# A minibinder against a pyruvate/ketoisovalerate oxidoreductase domain

The target was a pyruvate/ketoisovalerate oxidoreductase catalytic domain-containing protein from unclassified Candidatus Omnitrophota.

Target sequence: MTKVRNKISKNHYEEILCAGFGGQGIMFMGKLLAQAGLIAGRQVTWMPSYGAEVRGGTAYSMTKISKEEIASPVVTAPDILIVMNGPSFIKYEPRLKEDGILISNKTLIGDLPKKKDKTSINIPMTEMALKLGDIRCANMIAVGALMKSAKILSIKVILDALKLMLKGKEDLFLKNKKALEKGYKIP

Starting binder: EEDLIEELQALAERADEADDPESSFRWFDEIMEVFEKLQEQGDPGVTLVITSKNGVLRAVVETPEDE

Backbone model:
Amino acid sequence: MTKVRNKISKNHYEEILCAGFGGQGIMFMGKLLAQAGLIAGRQVTWMPSYGAEVRGGTAYSMTKISKEEIASPVVTAPDILIVMNGPSFIKYEPRLKEDGILISNKTLIGDLPKKKDKTSINIPMTEMALKLGDIRCANMIAVGALMKSAKILSIKVILDALKLMLKGKEDLFLKNKKALEKGYKIP
Amino acid sequence: EEDLIEELQALAERADEADDPESSFRWFDEIMEVFEKLQEQGDPGVTLVITSKNGVLRAVVETPEDE
Repeated sequence: MTKVRNKISKNHYEEILCAGFGGQGIMFMGKLLAQAGLIAGRQVTWMPSYGAEVRGGTAYSMTKISKEEIASPVVTAPDILIVMNGPSFIKYEPRLKEDGILISNKTLIGDLPKKKDKTSINIPMTEMALKLGDIRCANMIAVGALMKSAKILSIKVILDALKLMLKGKEDLFLKNKKALEKGYKIP
Repeated sequence: EEDLIEELQALAERADEADDPESSFRWFDEIMEVFEKLQEQGDPGVTLVITSKNGVLRAVVETPEDE
């Protein structure tokens, strides 16, 4: 019964929670997703986390993207969880929906046990970003992996939003584009 | 502190009057700059929510109920 609803929601509605250290571009990820959703003609909400609780600890970003109206910006049980470090994984993994998608940074979290009911994409994002020449691009590798998994937005729309966000900063745009494309190609 | 909260609220109201997505993007940076300053003072009692309406983004600032 519930499985049919989840297949439909992947094309019409996504609740996305991104979390990590404050320096891992968590807010940028959320802003990018919200702006891409707007460009795609979706309804969007974005609720950034930024304050004392994230100093030296975790930051989070709650994004909802929908073809229909959104009642609340709060994400309690995400459809998609992106965790960039160990503390965020521990805190938020229990909240992921049963048939949700986990996207995790293996570099900082290590190996993860496979769960039968969940899609888990555990990739060494920080290591990959370093090989691309800029550790700050790890968040874009995560977004790339998300675009491979989620159906509500296309990689083209994400790139369009990224270009607008980085208008006048061509070198930075090209770096982030490479990272995003790299994450998208992960099998 | 209350000066930053009033500034954030004023920015959110001005953002609510934006007519196009690019204008929305520009004062997000201003809103986030003020929001970050407020949080650095150790008083994060303000909640910021970004929503879409009619093809543009809007900002909502929720403050603590002291009164």

All structures and binding outcomes here were computed, and none was tested by experiment.

## Around the target's Pro48 and Tyr50

Design 1 put lysine in place of the binder's Leu48, a first-strand residue that lay against the target's Pro48. It was predicted to bind far more loosely than the starting binder, which remained the reference. No reliable pose emerged, but a charged side chain plausibly made a poor partner for the nonpolar proline ring.

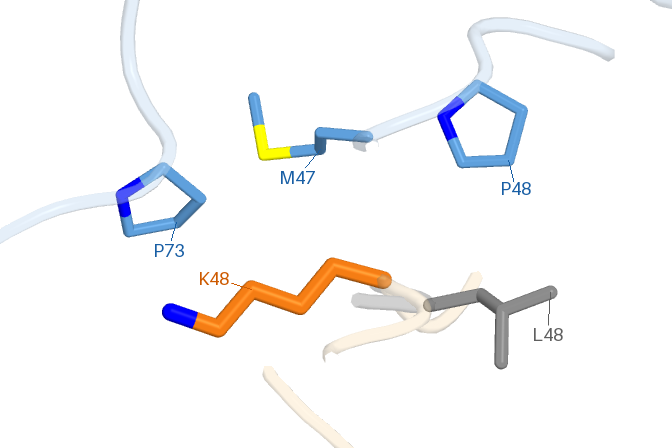
Lysine (orange) in place of Leu48 (gray), overlaid on the earlier pose, with the target's Met47, Pro48 and Pro73 (blue). In every panel, a dashed line is a polar contact in that particular model; the text counts only contacts that most of the models share.

Design 2 had alanine in place of Gln39, on the binder's second helix, where glutamine touched the target's Tyr50 and hydrogen-bonded to its backbone. The predicted effect was stronger binding, and this became the reference. Alanine kept the packing without the hydrogen bond, while the binder's Met32 reached the target's Met27. The bond may have been worth little, and alanine suits helices well.

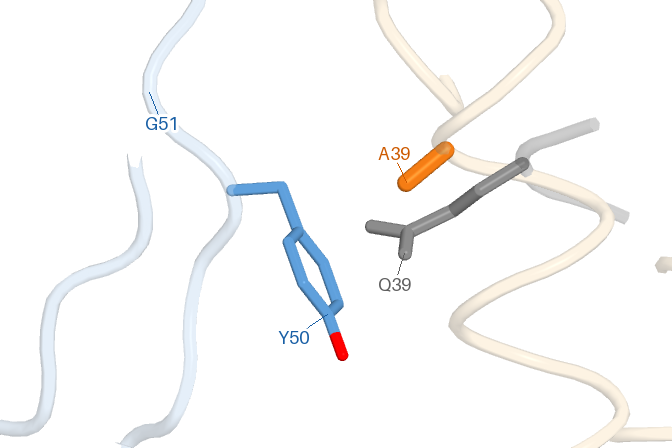
Alanine in place of Gln39, beside the target's Tyr50 and Gly51.

## The helical face near the target's Leu38

Design 3 combined leucine in place of Pro21, which had no steady target contact, with alanine in place of Ser52, which hydrogen-bonded to the backbone of the target's Val44. Predicted affinity turned out much higher, and both mutations entered the reference. Leu21, on the second helix, met the target's Leu38, Ile39 and Leu164. Ala52 retained the bond between backbones and nestled against Leu38 and Val44. Both probably helped cover this nonpolar patch, though neither was tested alone.

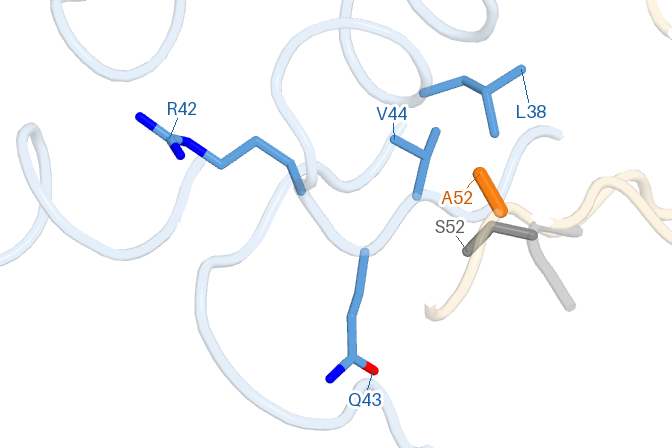
Alanine in place of Ser52, with the target's Leu38, Arg42, Gln43 and Val44.

Design 4 introduced methionine in place of Ala15, serine in place of Phe25 and histidine in place of Phe35. Ala15 had no stable target contact, Phe35 touched the target's Pro48, and Phe25 sat among its Gln35, Ile39, Ala161, Leu164 and Met165. This binder was expected to be far looser than the reference. Met15 found no partner, His35 touched Pro48 and Tyr50 and hydrogen-bonded to the target's Ser49 backbone, and Ser25 made only a hydrogen bond to Gln35. Emptying the pocket around Phe25 was a plausible cause.

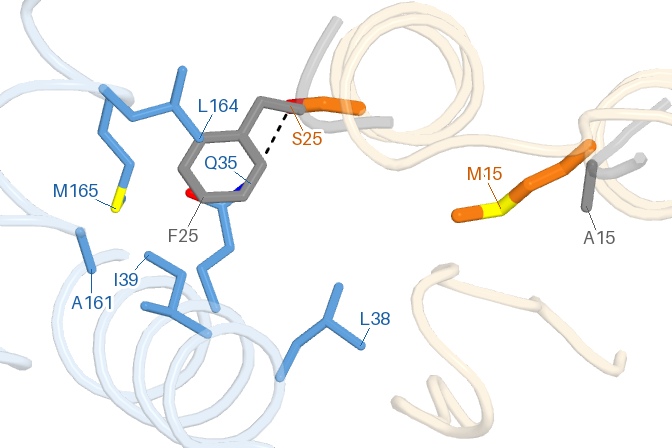
Serine in place of Phe25 and methionine in place of Ala15, with the target's Gln35, Leu38, Ile39, Ala161, Leu164 and Met165.

Design 5 isolated serine in place of Phe25, the ring in that largely nonpolar pocket. The modelled effect was much weaker binding. Serine reached only the target's Leu164, apparently being too small and polar to fill the space. This mutation alone was enough to account for the previous result.

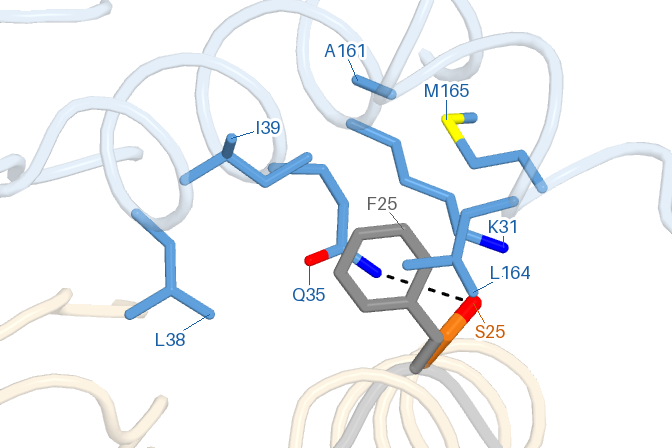
Serine in place of Phe25, facing the target's Gln35, Ile39, Ala161, Leu164 and Met165.

Design 6 paired serine in place of Phe25 with isoleucine in place of Thr47, a strand residue resting on the target's Met47. Computed affinity came out far below that of the reference. Ile47 still touched Met47, Ser25 met only Leu164, and the binder's Glu22 stopped packing against the target's Lys167. A more hydrophobic residue on the strand evidently could not repay the missing ring.

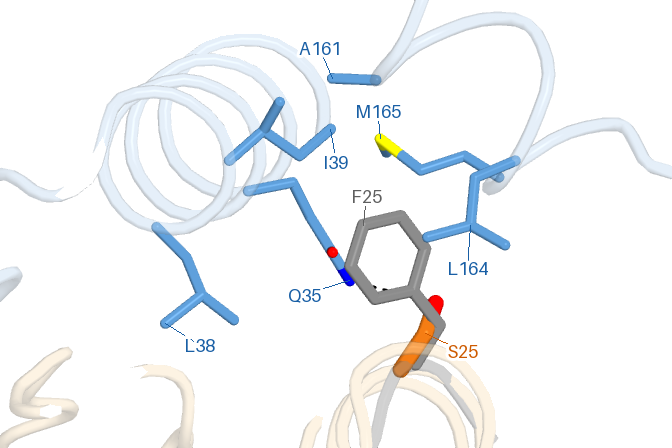
Serine in place of Phe25 in design 6, near the target's Ile39, Leu164 and Met165.

Design 7 joined serine in place of Phe25 to isoleucine in place of Val49, which contacted the target's Met47 and Pro73. The binder was predicted to be looser than the reference. Ile49 kept both partners, the binder's Thr51 gained contact with the target's Thr45, and Ser25 again touched only Leu164. The loss was smaller than with serine alone, so improved strand packing may have compensated in part.

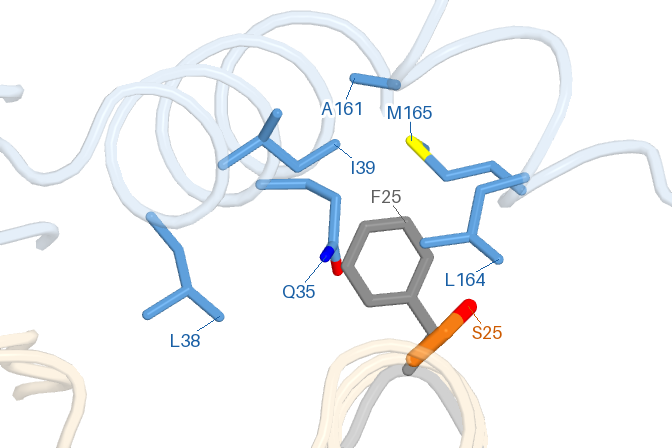
Serine in place of Phe25 in design 7, opposite the target's Gln35, Ala161 and Leu164.

Design 8 used leucine in place of Glu22, glycine in place of Ala52 and methionine in place of Leu57. Glu22 had touched the target's Leu164 and formed a salt bridge with Lys167. Ala52 had packed against Leu38 and Val44, and Leu57, on the second strand, against Leu38. The expected effect was weaker binding, leaving design 3 as the reference. Met57 spread across Ala34, Gln35 and Leu38, but Leu22 kept only Leu164, and Gly52 only its backbone bond. Losing the salt bridge or the methyl group could each have contributed.

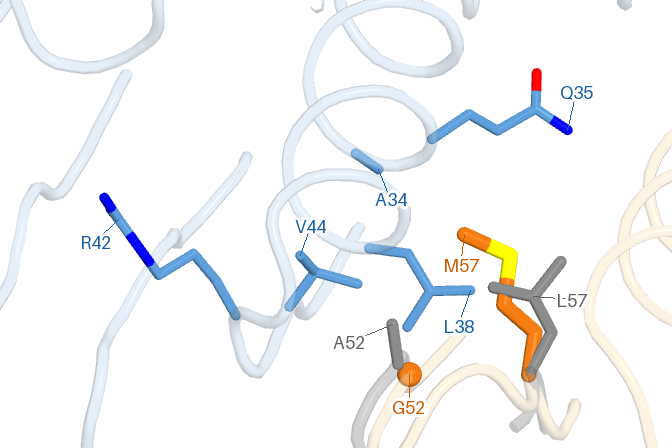
Glycine in place of Ala52 and methionine in place of Leu57, with the target's Ala34, Gln35, Leu38, Arg42 and Val44.

Design 9 placed leucine in place of Phe28, a second-helix residue touching the target's Lys31, Ala34, Gln35 and Trp46. Predicted affinity turned out higher, making this the reference. Leucine kept those partners except Ala34. The contacts did not explain the gain, although a smaller hydrophobic side chain may have fitted more comfortably.

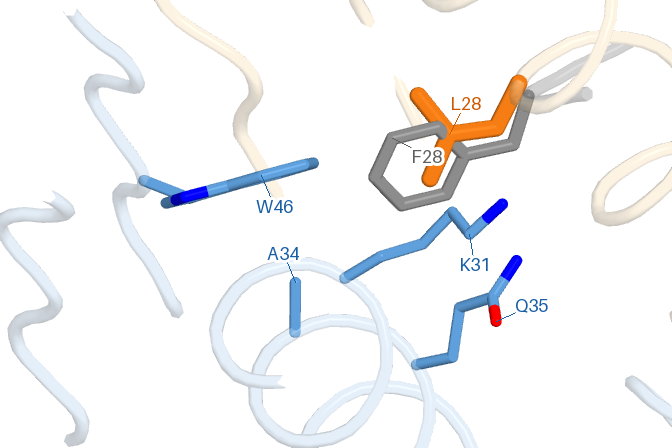
Leucine in place of Phe28, with the target's Lys31, Ala34, Gln35 and Trp46.

## The binder's termini and strands

Design 10 had glutamine in place of Glu67, the binder's C-terminal residue, which made no lasting target contact. It was predicted to be on par with the reference and was not adopted. Glutamine also stayed clear of the target, so the charge here seemed to matter little.

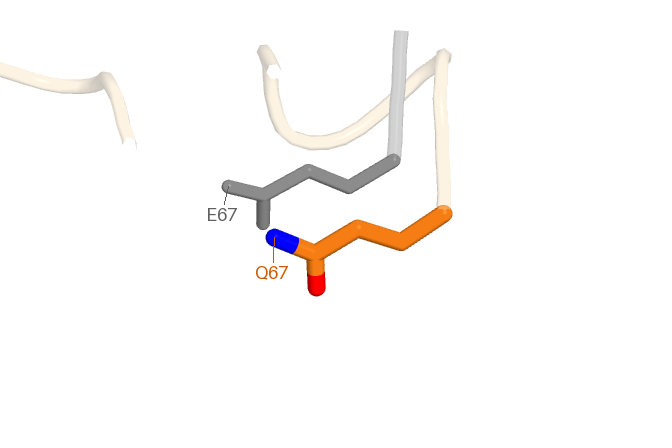
Glutamine in place of Glu67, with no target residue near enough to draw.

Design 11 put glutamine in place of both Lys53, which formed a salt bridge with the target's Glu69, and Leu57, which touched its Leu38. The predicted effect was weaker binding. Gln53 lay against the target's Gln43, Gln57 kept Leu38 and hydrogen-bonded to Gln35, and the binder's Asn54 gained hydrogen bonds to Gln43. These exchanges apparently did not make up for losing a charge pair and a nonpolar side chain.

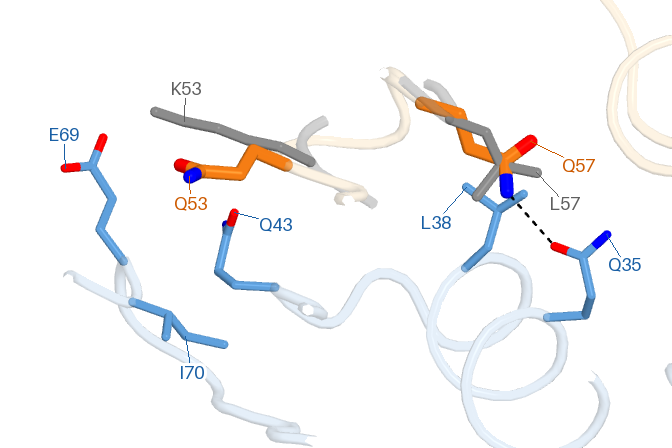
Glutamine in place of Lys53 and Leu57, with the target's Gln35, Leu38, Gln43, Glu69 and Ile70.

Design 12 combined serine in place of Glu1, isoleucine in place of Thr47 and glutamine in place of Glu67. Of the old residues, only Thr47 steadily touched the target, at Met47. Computed affinity came out higher, and all three mutations passed into the reference. The termini remained free and Ile47 only grazed Met47, so the contacts offered no explanation. Gln67 alone had made no clear difference, and the other mutations were never isolated.

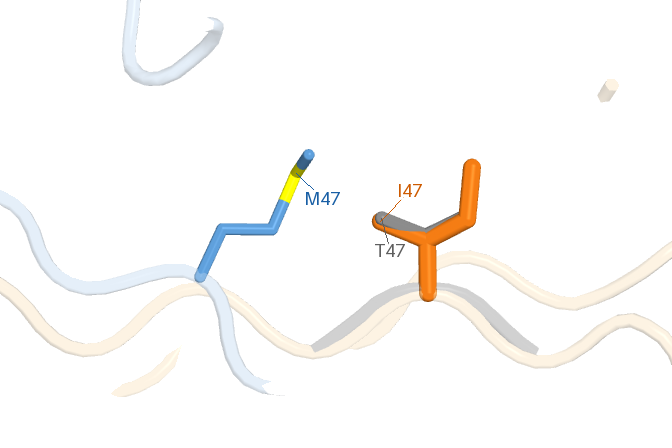
Isoleucine in place of Thr47, beside the target's Met47.

## The hydrophobic patch and its surroundings

Design 13 had leucine in place of Phe25, in the pocket by the target's Ile39 and Met165, and lysine in place of Leu57, next to its Leu38. The binder was expected to be far looser than the reference. No dependable pose was obtained. Leucine may have underfilled the pocket, or lysine may have brought charge onto a nonpolar surface.

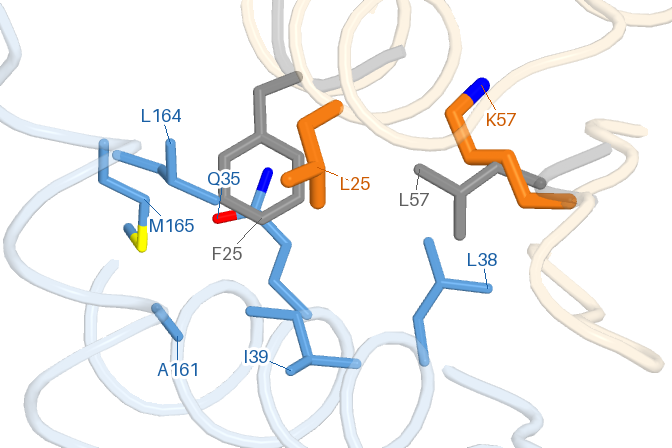
Leucine in place of Phe25 and lysine in place of Leu57, with the target's Gln35, Leu38, Ile39, Ala161, Leu164 and Met165.

Design 14 introduced histidine in place of the pocket residue Phe25 and arginine in place of Ala52, which touched the target's Leu38 and Val44. The modelled effect was much weaker binding. His25 retained only Leu164 and Met165. Arg52 kept Leu38 and the Val44 backbone bond, reached Gly41 and hydrogen-bonded to the Arg42 backbone, but the binder's Lys53 lost its salt bridge with Glu69. A smaller polar ring and a bulky charged strand residue were both plausible liabilities.

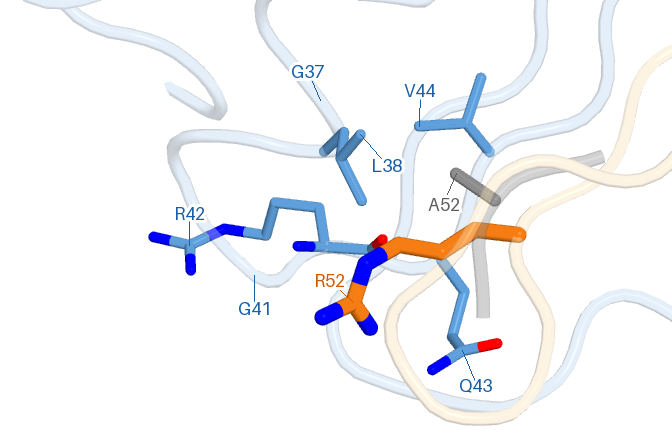
Arginine in place of Ala52, with the target's Gly37, Leu38, Gly41, Arg42, Gln43 and Val44.

Design 15 used leucine in place of Ala52 and asparagine in place of Leu57, both neighbors of the target's Leu38. Predicted affinity turned out lower. Leu52 touched Ala34 and Leu38 and kept its backbone bond to Val44 but no longer packed against it, while Asn57 had no steady partner. Crowding at position 52 or lost hydrophobic cover at 57 may have been responsible.

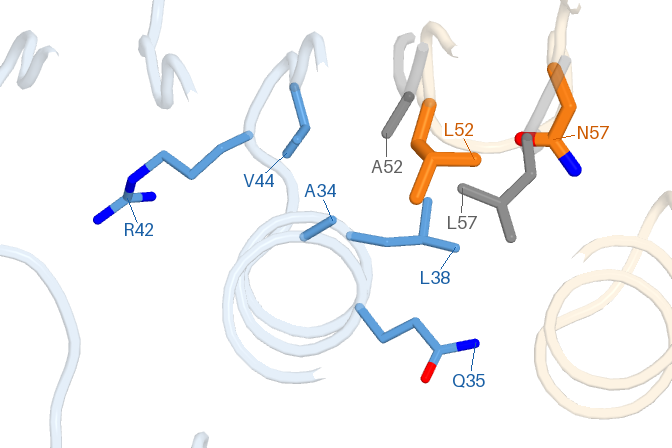
Leucine in place of Ala52 and asparagine in place of Leu57, with the target's Ala34, Gln35, Leu38, Arg42 and Val44.

Design 16 had tyrosine in place of Phe35, which rested on the target's Pro48 and Tyr50. It was predicted to bind about as tightly as the reference, which was retained. Tyrosine kept both contacts and added a hydrogen bond to the Pro48 backbone, perhaps only offsetting the cost of stripping water from its hydroxyl.

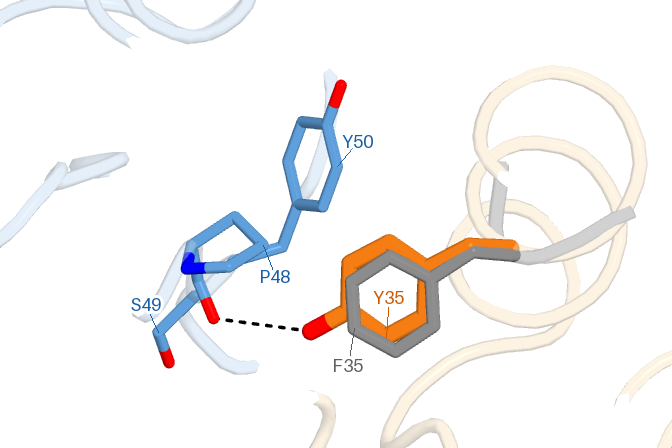
Tyrosine in place of Phe35, with the target's Pro48, Ser49 and Tyr50.

## What the predictions favored

Design 12 was the best overall, with a confidently modelled interface and far stronger predicted binding than the starting binder. It carried Ser1, Leu21, Leu28, Ala39, Ile47, Ala52 and Gln67.

Final binder: SEDLIEELQALAERADEADDLESSFRWLDEIMEVFEKLAEQGDPGVILVITAKNGVLRAVVETPEDQ

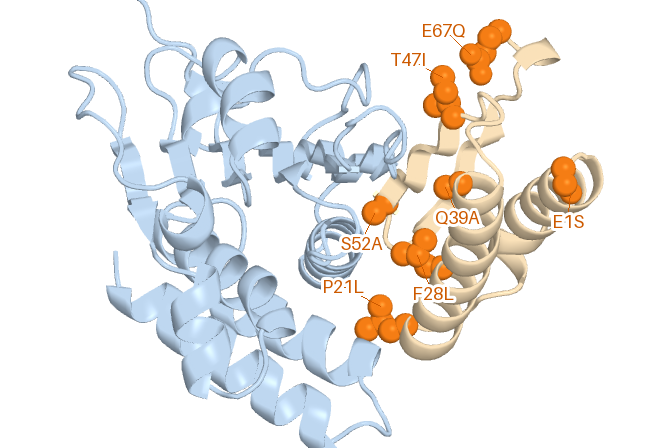
The final complex, with the target pale blue, the binder pale orange and side chains that differ from the start as orange spheres.

The predictions favored a hydrophobic helix face beside a strand whose backbone paired with the target's Val44 and Trp46. On the binder's helix, they preferred phenylalanine at 25 to fill the pocket between the target's helices, leucine over phenylalanine at 28, and alanine over glutamine at 39. Position 35 accepted phenylalanine or tyrosine, while on the strand Leu48 suited the target's Pro48.

Evidence from combined mutations, and therefore less certain, favored the binder's Leu21, Ala52 and Leu57 around the target's Leu38, along with salt bridges from Glu22 to the target's Lys167 and from Lys53 to its Glu69. The clearest changes to avoid were a small polar residue at 25 and lysine at 48. Glycine or bulky residues at 52 and polar residues at 57 were also suspect, and extra hydrogen bonds were no dependable substitute for well-fitted nonpolar packing.